# Shaping a minibinder against a HepT-like protein

Our target is the HepT-like ribonuclease domain-containing protein from Mycoplasmopsis.

Here is the target sequence: MKYIYKNKEIQDLMDQIHFWTGSIIHCIQKLEYKLALLVSVNKISYWYKKNKNYIEHKQLMIKAEQKAEKELSKLNHESFGRLVNQANQIKILNHNETKELMYIVEFRNKLVHQYFKKLIFSMEDKNIKNILQSDLITFKNIFDISRQWYLNLKQKWIFYAMQYEENIKNN

Here is the starting minibinder: DIAEALANAKNKKELKKKLLKVIRRAIKALKDSDDDDDDDFQKSLKELSELLGVKITPDSFMRNFQIILAAVGDFED

Folding the sequences together gives this model.
């Protein structure tokens, strides 16, 4: 049997690296979307409150829906790092939360731009097995952190939704 | 469009009660689930879509949530 890499053992490790790379990128894109959603909802809510008394009600709602769609689309084209900074600026994220997400941003950038280039040279290292095993531990850890942040952002959205629903109930 | 459906709604007093009940059910389903593909959440969105006569997806619901609630809250009793 021909292997793409040195031997079966290294091939099996690289197959896992490829799997976890795909899982990490997918999870981070879901995380980016949830963060973009939170930022968009917050901005549109502020716009709605500001304009509520100056625009006819039907037009207000039509414009708000159009703005929500447009803002989310715009934010989905922002870099992940810029999105995290915007979320911090509008107080969706505190300082510690921003630092944790920026760690994920930095890892994602290294994964996409540097990791596999570096691997060309690392594959020649006699310790490549240990290097790949260590990398897999790191990849699994980053996936877990990213998945937890996806859930954390979902809970932030639910928190805002429940507050808003309660305000309508008490009006 | 969701905004137009809400703006043009008839029988707003009765519709308000139905919409709020379905919206609360949708939020509860999201809270109890790990993802947006939950069957209870999807059923709630289907019911919401039928009440408004427009298709409401998980994306459009979450994107427009505050607008939907603001409009429903402004329905006259």
């Amino acid at each position: 049997m021909k292997y793409i890499y040195k031997n079966k053992e290294i091939q099996d490790l690289m197959d896992q690296i490829h799997f976890w790379t795909g899982s990490i990128i997918h999870c981070i894109q879901k995380l980016e979307y949830k963060l973009a959603l939170l930022v968009s909802v917050n901005k549109i809510s502020y716009w709605y409150k500001k304009n509520k008394n100056y625009i006819e009600h039907k037009q207000l709602m039509i414009k708000a829906e159009q703005k929500a769609e447009k803002e989310l689309s715009k934010l989905n084209h922002e870099s992940f790092g810029r999105l995290v900074n915007q979320a911090n600026q509008i107080k969706i994220l505190n300082h510690n939360e921003t630092k944790e997400l920026m760690y994920i941003v930095e890892f994602r950038n290294k994964l996409v731009h540097q990791y596999f280039k570096k691997l060309i040279f690392s594959m020649e290292d006699k310790n490549i097995k240990n290097i790949l095993q260590s990398d897999l531990i790191t990849f699994k850890n980053i996936f877990d952190i990213s998945r937890q942040w996806y859930l954390n952002l979902k809970q932030k959205w639910i928190f805002y939704a429940m507050q808003y629903e309660e305000n309508i109930k008490n009006n | 469009d969701i905004a137009e459906a809400l703006a043009n709604a008839k029988n707003k007093k009765e519709l308000k009660k139905k919409l709020l009940k379905v919206i609360r059910r949708a939020i509860k389903a999201l809270k109890d689930s790990d993802d947006d593909d939950d069957d209870d959440f999807q059923k709630s969105l289907k019911e919401l879509s039928e009440l408004l006569g427009v298709k409401i997806t998980p994306d459009s619901f979450m994107r427009n949530f505050q607008i939907i609630l603001a409009a429903v809250g402004d329905f006259e009793d």

Every structure and outcome that follows is computed by a model, and none is measured in an experiment.

## Helix 4 and its surroundings

We begin by changing the binder's leucine 69 to phenylalanine. The leucine sits in helix 4, against the target's Tyr164 and Glu165. The modelled interface improves, and this design becomes the parent sequence, the one we build on. Phe69 keeps both neighbors and also reaches target Ile168, so the larger ring probably covers nonpolar surface that leucine leaves open.

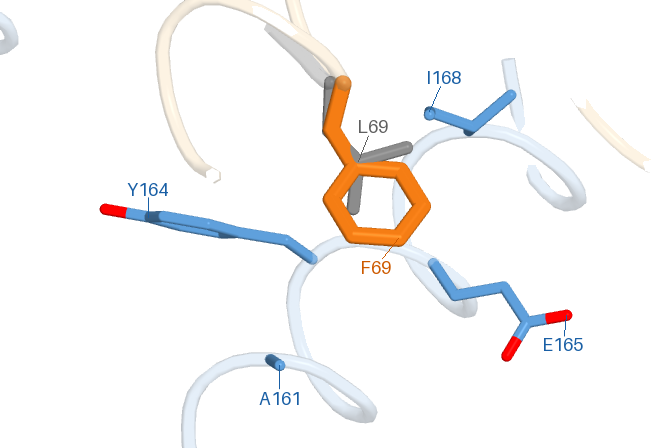
Leucine 69 to phenylalanine, with the old side chain in gray, the new one in orange, and target Ala161, Tyr164, Glu165 and Ile168 in blue. In every panel, a dashed line is a polar contact in that particular model; the description keeps to bonds found in a majority of the models.

In the same helix we take phenylalanine 61 to leucine, replacing a ring that rests on the target's Trp157. Predicted affinity is far lower, so Phe61 stays. Leucine only grazes the tryptophan, which suggests that this contact needs the reach and flat face of an aromatic ring.

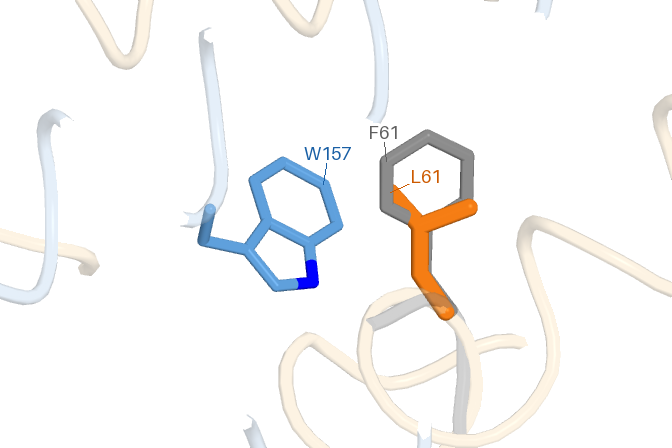
Phenylalanine 61 to leucine, beside target Trp157.

The next design combines lysine 31 to tryptophan, in helix 2, with alanine 71 to isoleucine, in helix 4. The lysine lies against target Ile158 and the alanine against target Met61. The pair is computed to be strongly unfavorable, and we keep neither. The model cannot place this binder with confidence, so we have no new contacts to read. Added bulk may be the trouble, but we cannot say at which position.

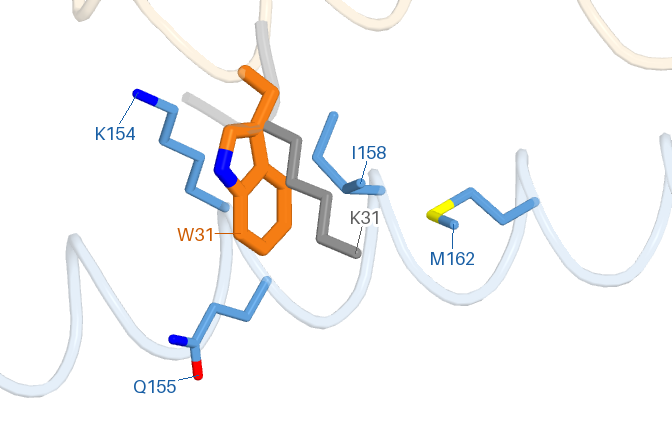
Lysine 31 to tryptophan, with target Lys154, Gln155, Ile158 and Met162.

Now consider glutamine 66 to proline, in helix 4. The glutamine hydrogen bonds to the backbone of target Val41 and touches target Ser45 and Tyr164. Predicted affinity is about the same, and the parent sequence stands. Proline gives up the hydrogen bond but fits against these same residues, so close packing may make up for the loss.

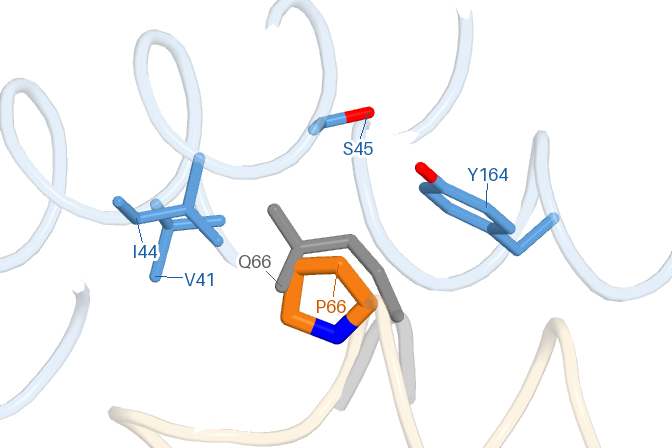
Glutamine 66 to proline, among target Val41, Ile44, Ser45 and Tyr164.

A turn earlier, we change methionine 62 to glutamine. Methionine contacts the target's Leu37 and Trp157, and its backbone hydrogen bonds to that tryptophan. This substitution is computed to be favorable and joins Phe69 in the parent sequence. Glutamine preserves those contacts and adds a hydrogen bond to target Lys34. Elsewhere, binder Asp35 gains a salt bridge to target Lys30, while binder Ala70 leaves target Tyr48. The likely advantage is a side chain of similar length whose polar tip suits the nearby lysine.

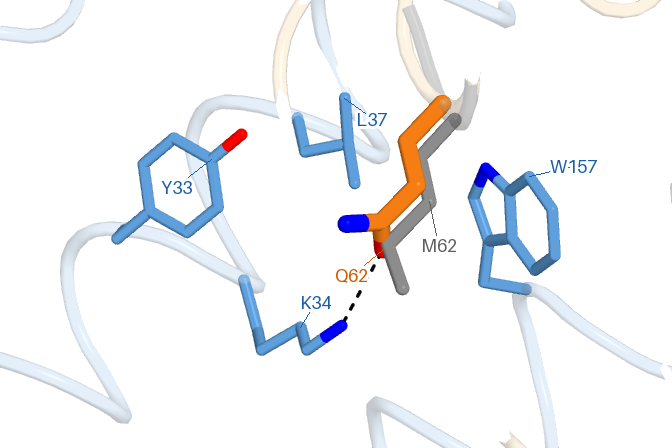
Methionine 62 to glutamine, with target Tyr33, Lys34, Leu37 and Trp157.

Near the start of helix 4, we change aspartate 59 to proline. The aspartate hydrogen bonds to the target's Tyr33. The modelled interface deteriorates, and we retain Asp59. Proline hardly meets the tyrosine and has no polar side chain to offer it. That probably explains the cost, even though binder Asn8 picks up a hydrogen bond to target Lys58.

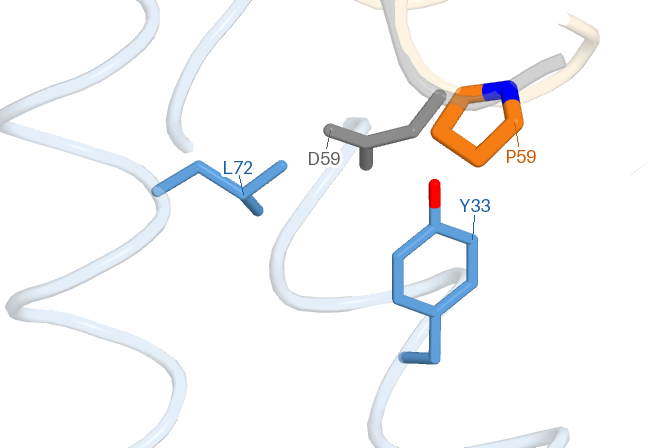
Aspartate 59 to proline, near target Tyr33 and Leu72.

With Gln62 now in place, we see glutamine 66 to proline again. Gln66 still bonds to the target's Val41 backbone and sits against its Ser45 and Tyr164. The substitution is computed to be roughly neutral and is not adopted. Proline contacts target Val41 and Tyr164. The binder's Leu6, Asn8 and Ala70 gain contacts, while its Phe65 loses target Tyr160 and Tyr164, so gains and losses may cancel.

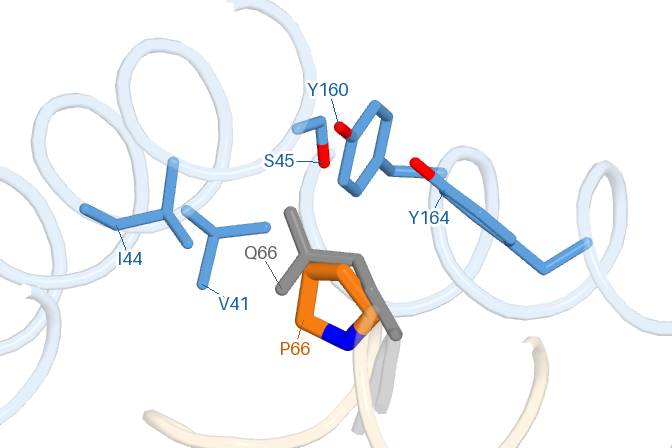
Glutamine 66 to proline, with target Val41, Ile44, Ser45, Tyr160 and Tyr164.

What about asparagine 64 to phenylalanine? This helix 4 residue only brushes the target's Glu65 and Ala68. Predicted affinity is much lower, and Asn64 remains. The ring does settle onto both residues, and some contacts appear farther along the helix. But binder Arg63 loses its hold on target Ala68 and Glu69, and binder Asp35 loses its salt bridge. The ring seems to make room for itself at its neighbor's expense.

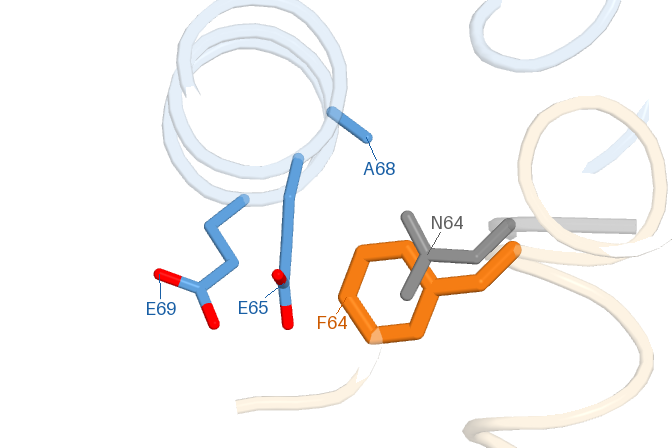
Asparagine 64 to phenylalanine, facing target Glu65, Ala68 and Glu69.

Next we take glutamine 66 to glutamate, replacing the amide that bonds to the target's Val41 backbone. The modelled interface holds about level, so we keep the parent sequence. Glutamate hydrogen bonds to target Ser45 and Tyr164 instead and touches target Tyr48. Apparently this position accepts different sets of contacts about equally well.

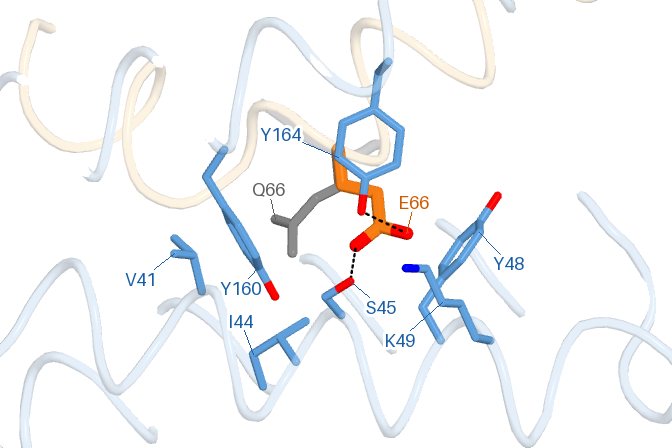
Glutamine 66 to glutamate, among target residues including Val41, Ser45, Tyr48 and Tyr164.

## Helix 1 and the middle and end of helix 4

Over in helix 1, we change glutamate 4 to leucine. The glutamate leans on the target's Ile62. Predicted affinity hardly moves, and Glu4 stays. You might expect leucine to suit a nonpolar neighbor, but it only skims target Ile62 and Lys58, and probably buries too little surface to matter.

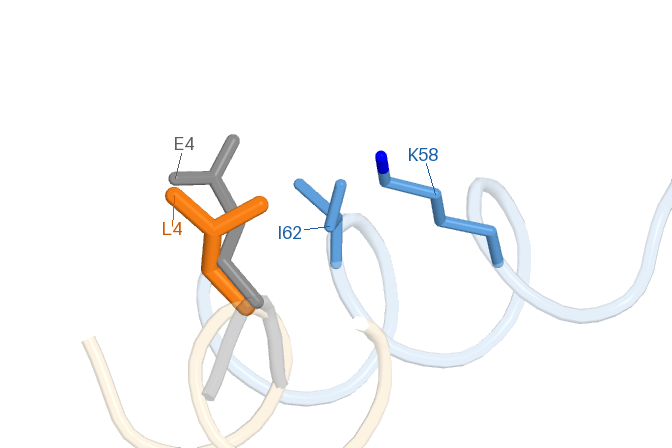
Glutamate 4 to leucine, near target Lys58 and Ile62.

In the middle of helix 4 comes phenylalanine 65 to proline. This ring nestles among the target's Val41, Trp157, Tyr160, Ala161 and Tyr164. The modelled interface deteriorates sharply, and the design is set aside. Proline loses both tyrosines. Binder Arg63 and Asn64 gain contacts, but the backbone hydrogen bonds from binder Ile2 and Ala3 to target Glu65 disappear. Proline may underfill the pocket or distort the helix here, although it is tolerated next door.

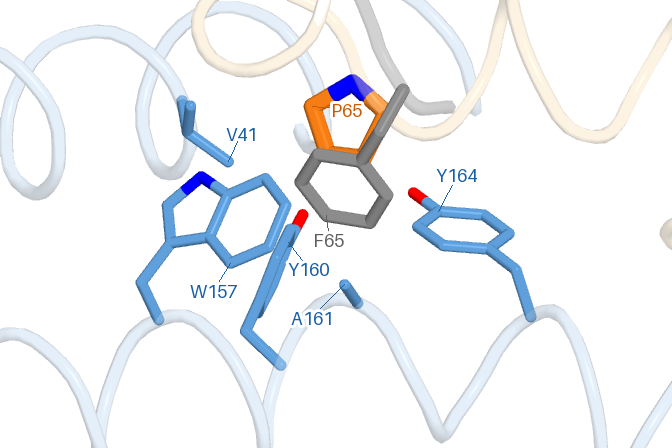
Phenylalanine 65 to proline, with target Val41, Trp157, Tyr160, Ala161 and Tyr164.

Toward the end of that helix, we change aspartate 74 to glutamate. The aspartate is only just within reach of target His57. The computed result is essentially unchanged, and so is the parent sequence. The longer side chain now rests on the histidine, and binder Ala70 meets target Tyr48, but these outlying contacts seem to add little.

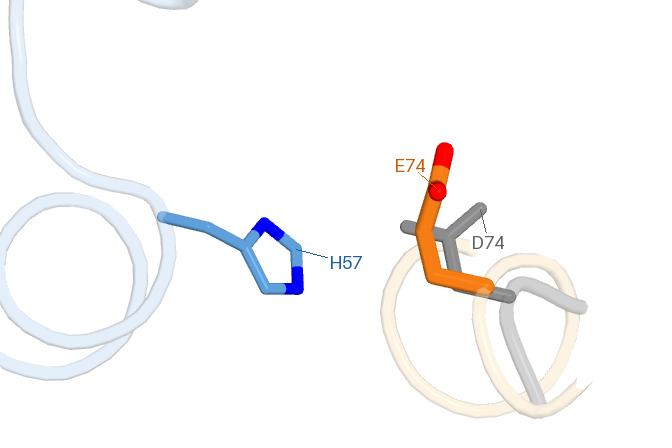
Aspartate 74 to glutamate, beside target His57.

## Around the target's Lys154 and Trp157

In helix 2, we take leucine 30 to glutamate. Leucine lies against target Trp157, and its backbone hydrogen bonds to target Lys154. Predicted affinity is lower, so we keep Leu30. Glutamate retains these contacts, touches target Ile158 and forms a salt bridge with target Lys34. However, among other shifts, the binder's Asp34 and Asp35 lose their salt bridges to target Arg147 and Lys30. An extra negative charge may unsettle that acidic loop, or be costly to bury beside a tryptophan.

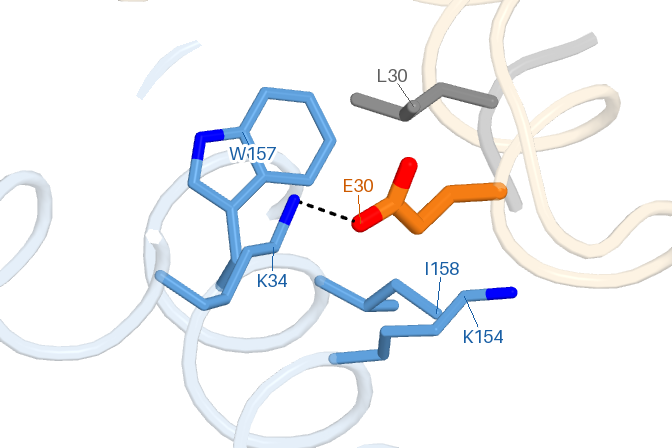
Leucine 30 to glutamate, among target Lys34, Lys154, Trp157 and Ile158.

Another design pairs aspartate 1 to serine with leucine 30 to tyrosine. The aspartate, at the binder's tip, is close to the like charge of target Glu65, while the leucine touches target Trp157. Together they are computed to be about neutral, and neither is carried forward. Ser1 hydrogen bonds to that glutamate. Tyr30 hydrogen bonds to target Lys34 and spreads over target Lys154, Trp157 and Ile158. These contacts look helpful and do not explain the flat result.

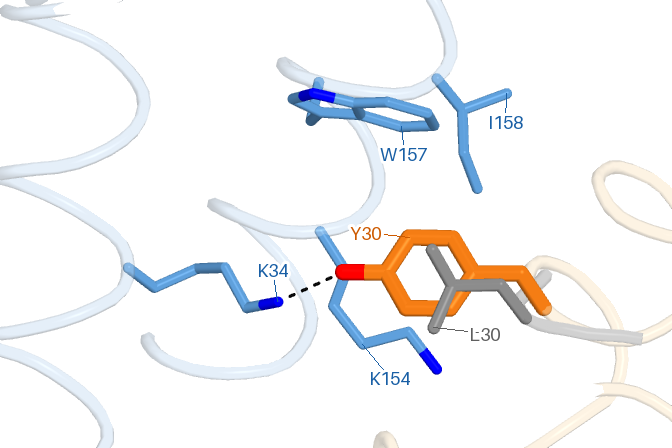
Leucine 30 to tyrosine, with target Lys34, Lys154, Trp157 and Ile158.

Now we change phenylalanine 65 to tryptophan, in the pocket that runs from the target's Trp157 to its Tyr164. This is computed to be unfavorable, and the parent sequence stands. Tryptophan touches the same target residues as phenylalanine, while binder Gln66 slips off target Ser45. The larger ring may crowd the pocket, though the contacts alone say little.

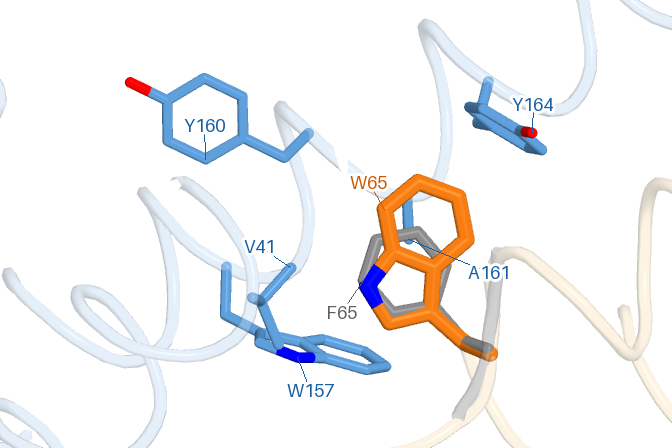
Phenylalanine 65 to tryptophan, among target Val41, Trp157, Tyr160, Ala161 and Tyr164.

In the loop after helix 2, we take serine 33 to tryptophan. The serine's backbone hydrogen bonds to target Lys154. The modelled interface deteriorates, and Ser33 stays. Tryptophan finds no lasting partner on the target, and the salt bridge from binder Asp35 to target Lys30 is lost. The bulky residue probably changes how the loop lies.

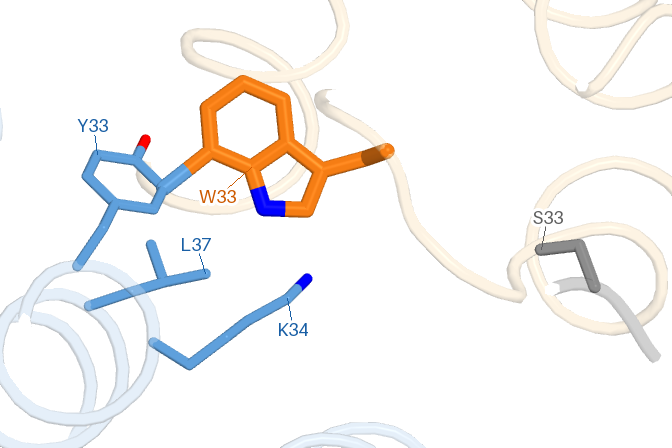
Serine 33 to tryptophan, with the old binder laid onto the new pose, near target Tyr33, Lys34 and Leu37.

## Around the target's Tyr164

Back in helix 4, we combine phenylalanine 65 to isoleucine with glutamine 66 to proline. The phenylalanine fills the target's aromatic pocket, and the glutamine bonds to its Val41 backbone. Predicted affinity is higher, and both substitutions enter the parent sequence. Ile65 contacts target Trp157 and Tyr164, and Pro66 fits against target Val41, Ser45 and Tyr164. Meanwhile, binder Ile27 reaches target Trp157 and Ile158, and binder Asn8 bonds to target Lys58.

Recall that Pro66 alone is about neutral, so isoleucine appears to make the difference, although it may need the proline beside it. A more compact side chain that is still strongly hydrophobic might let helix 2 draw closer.

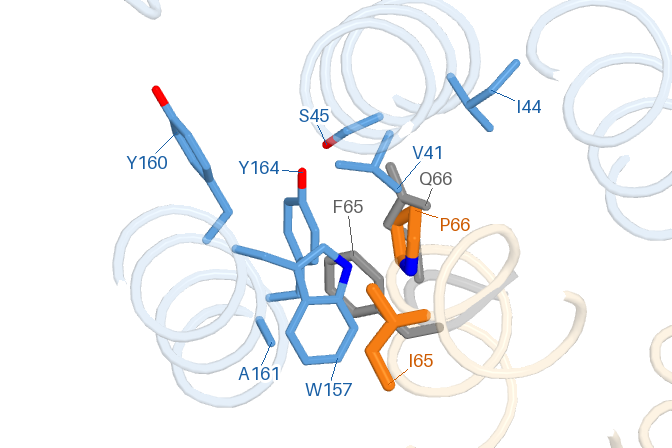
Phenylalanine 65 to isoleucine and glutamine 66 to proline, with target residues including Val41, Ser45, Trp157 and Tyr164.

Farther along the helix, we pair phenylalanine 69 to methionine with alanine 71 to glycine. The ring covers target Tyr164, Glu165 and Ile168, while the alanine now only grazes target Met61. The design is computed to be unfavorable, and we keep neither substitution. Met69 and Gly71 have the same neighbors as before. Binder Ile65 shifts from target Tyr164 toward Val41 and Ala161, and binder Pro66 loses target Ser45. Methionine may pack less firmly, or glycine may loosen the helix, but this design cannot separate the two.

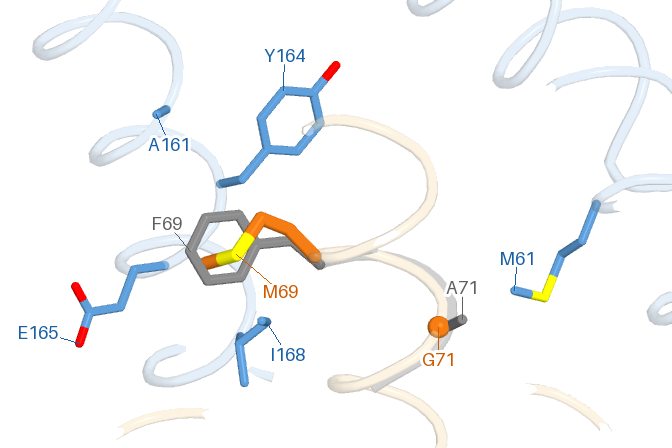
Phenylalanine 69 to methionine and alanine 71 to glycine, with target Met61, Ala161, Tyr164, Glu165 and Ile168.

## The interface as a whole

The best design carries leucine 69 to phenylalanine, methionine 62 to glutamine, phenylalanine 65 to isoleucine and glutamine 66 to proline. It is computed to be far more favorable than the start, and its interface is predicted with confidence.

Here is its sequence: DIAEALANAKNKKELKKKLLKVIRRAIKALKDSDDDDDDDFQKSLKELSELLGVKITPDSFQRNIPIIFAAVGDFED

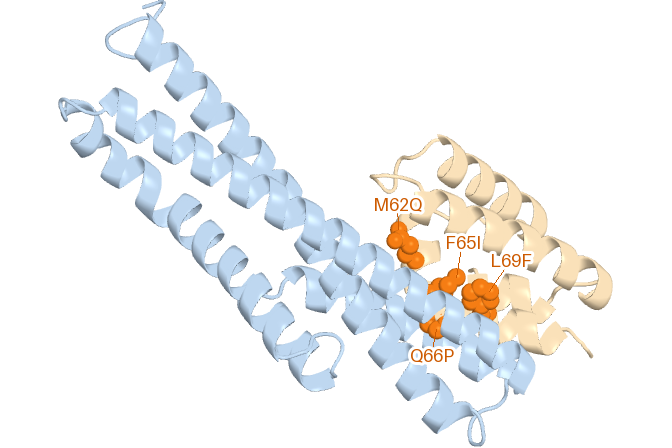
The whole final complex, with the target in pale blue, the binder in pale orange, and the side chains that differ from the start as orange spheres.

So what does this target want? The predictions favor a binder whose helix 4 covers the target's Trp157 and Tyr164, supported by Ile27 and Leu30 from helix 2. On the binder, that means aromatic rings at 61 and 69, and a glutamine at 62 that both packs and reaches target Lys34. At 65 they favor a medium-sized hydrophobic side chain, with isoleucine next to Pro66 faring best.

Around that core, the predictions favor keeping the binder's polar contacts: Asp59 with target Tyr33, the Ser33 backbone with target Lys154, and the acidic loop with target Lys30, Lys34 and Arg147. Binder positions 4, 66 and 74 tolerate the substitutions we have seen.

They advise against leucine at binder position 61, proline at 59 or 65, a negative charge at 30, phenylalanine at 64, and tryptophan at 33 or 65. In these models a new contact can come at the price of others, so judge each substitution by what happens across the whole interface.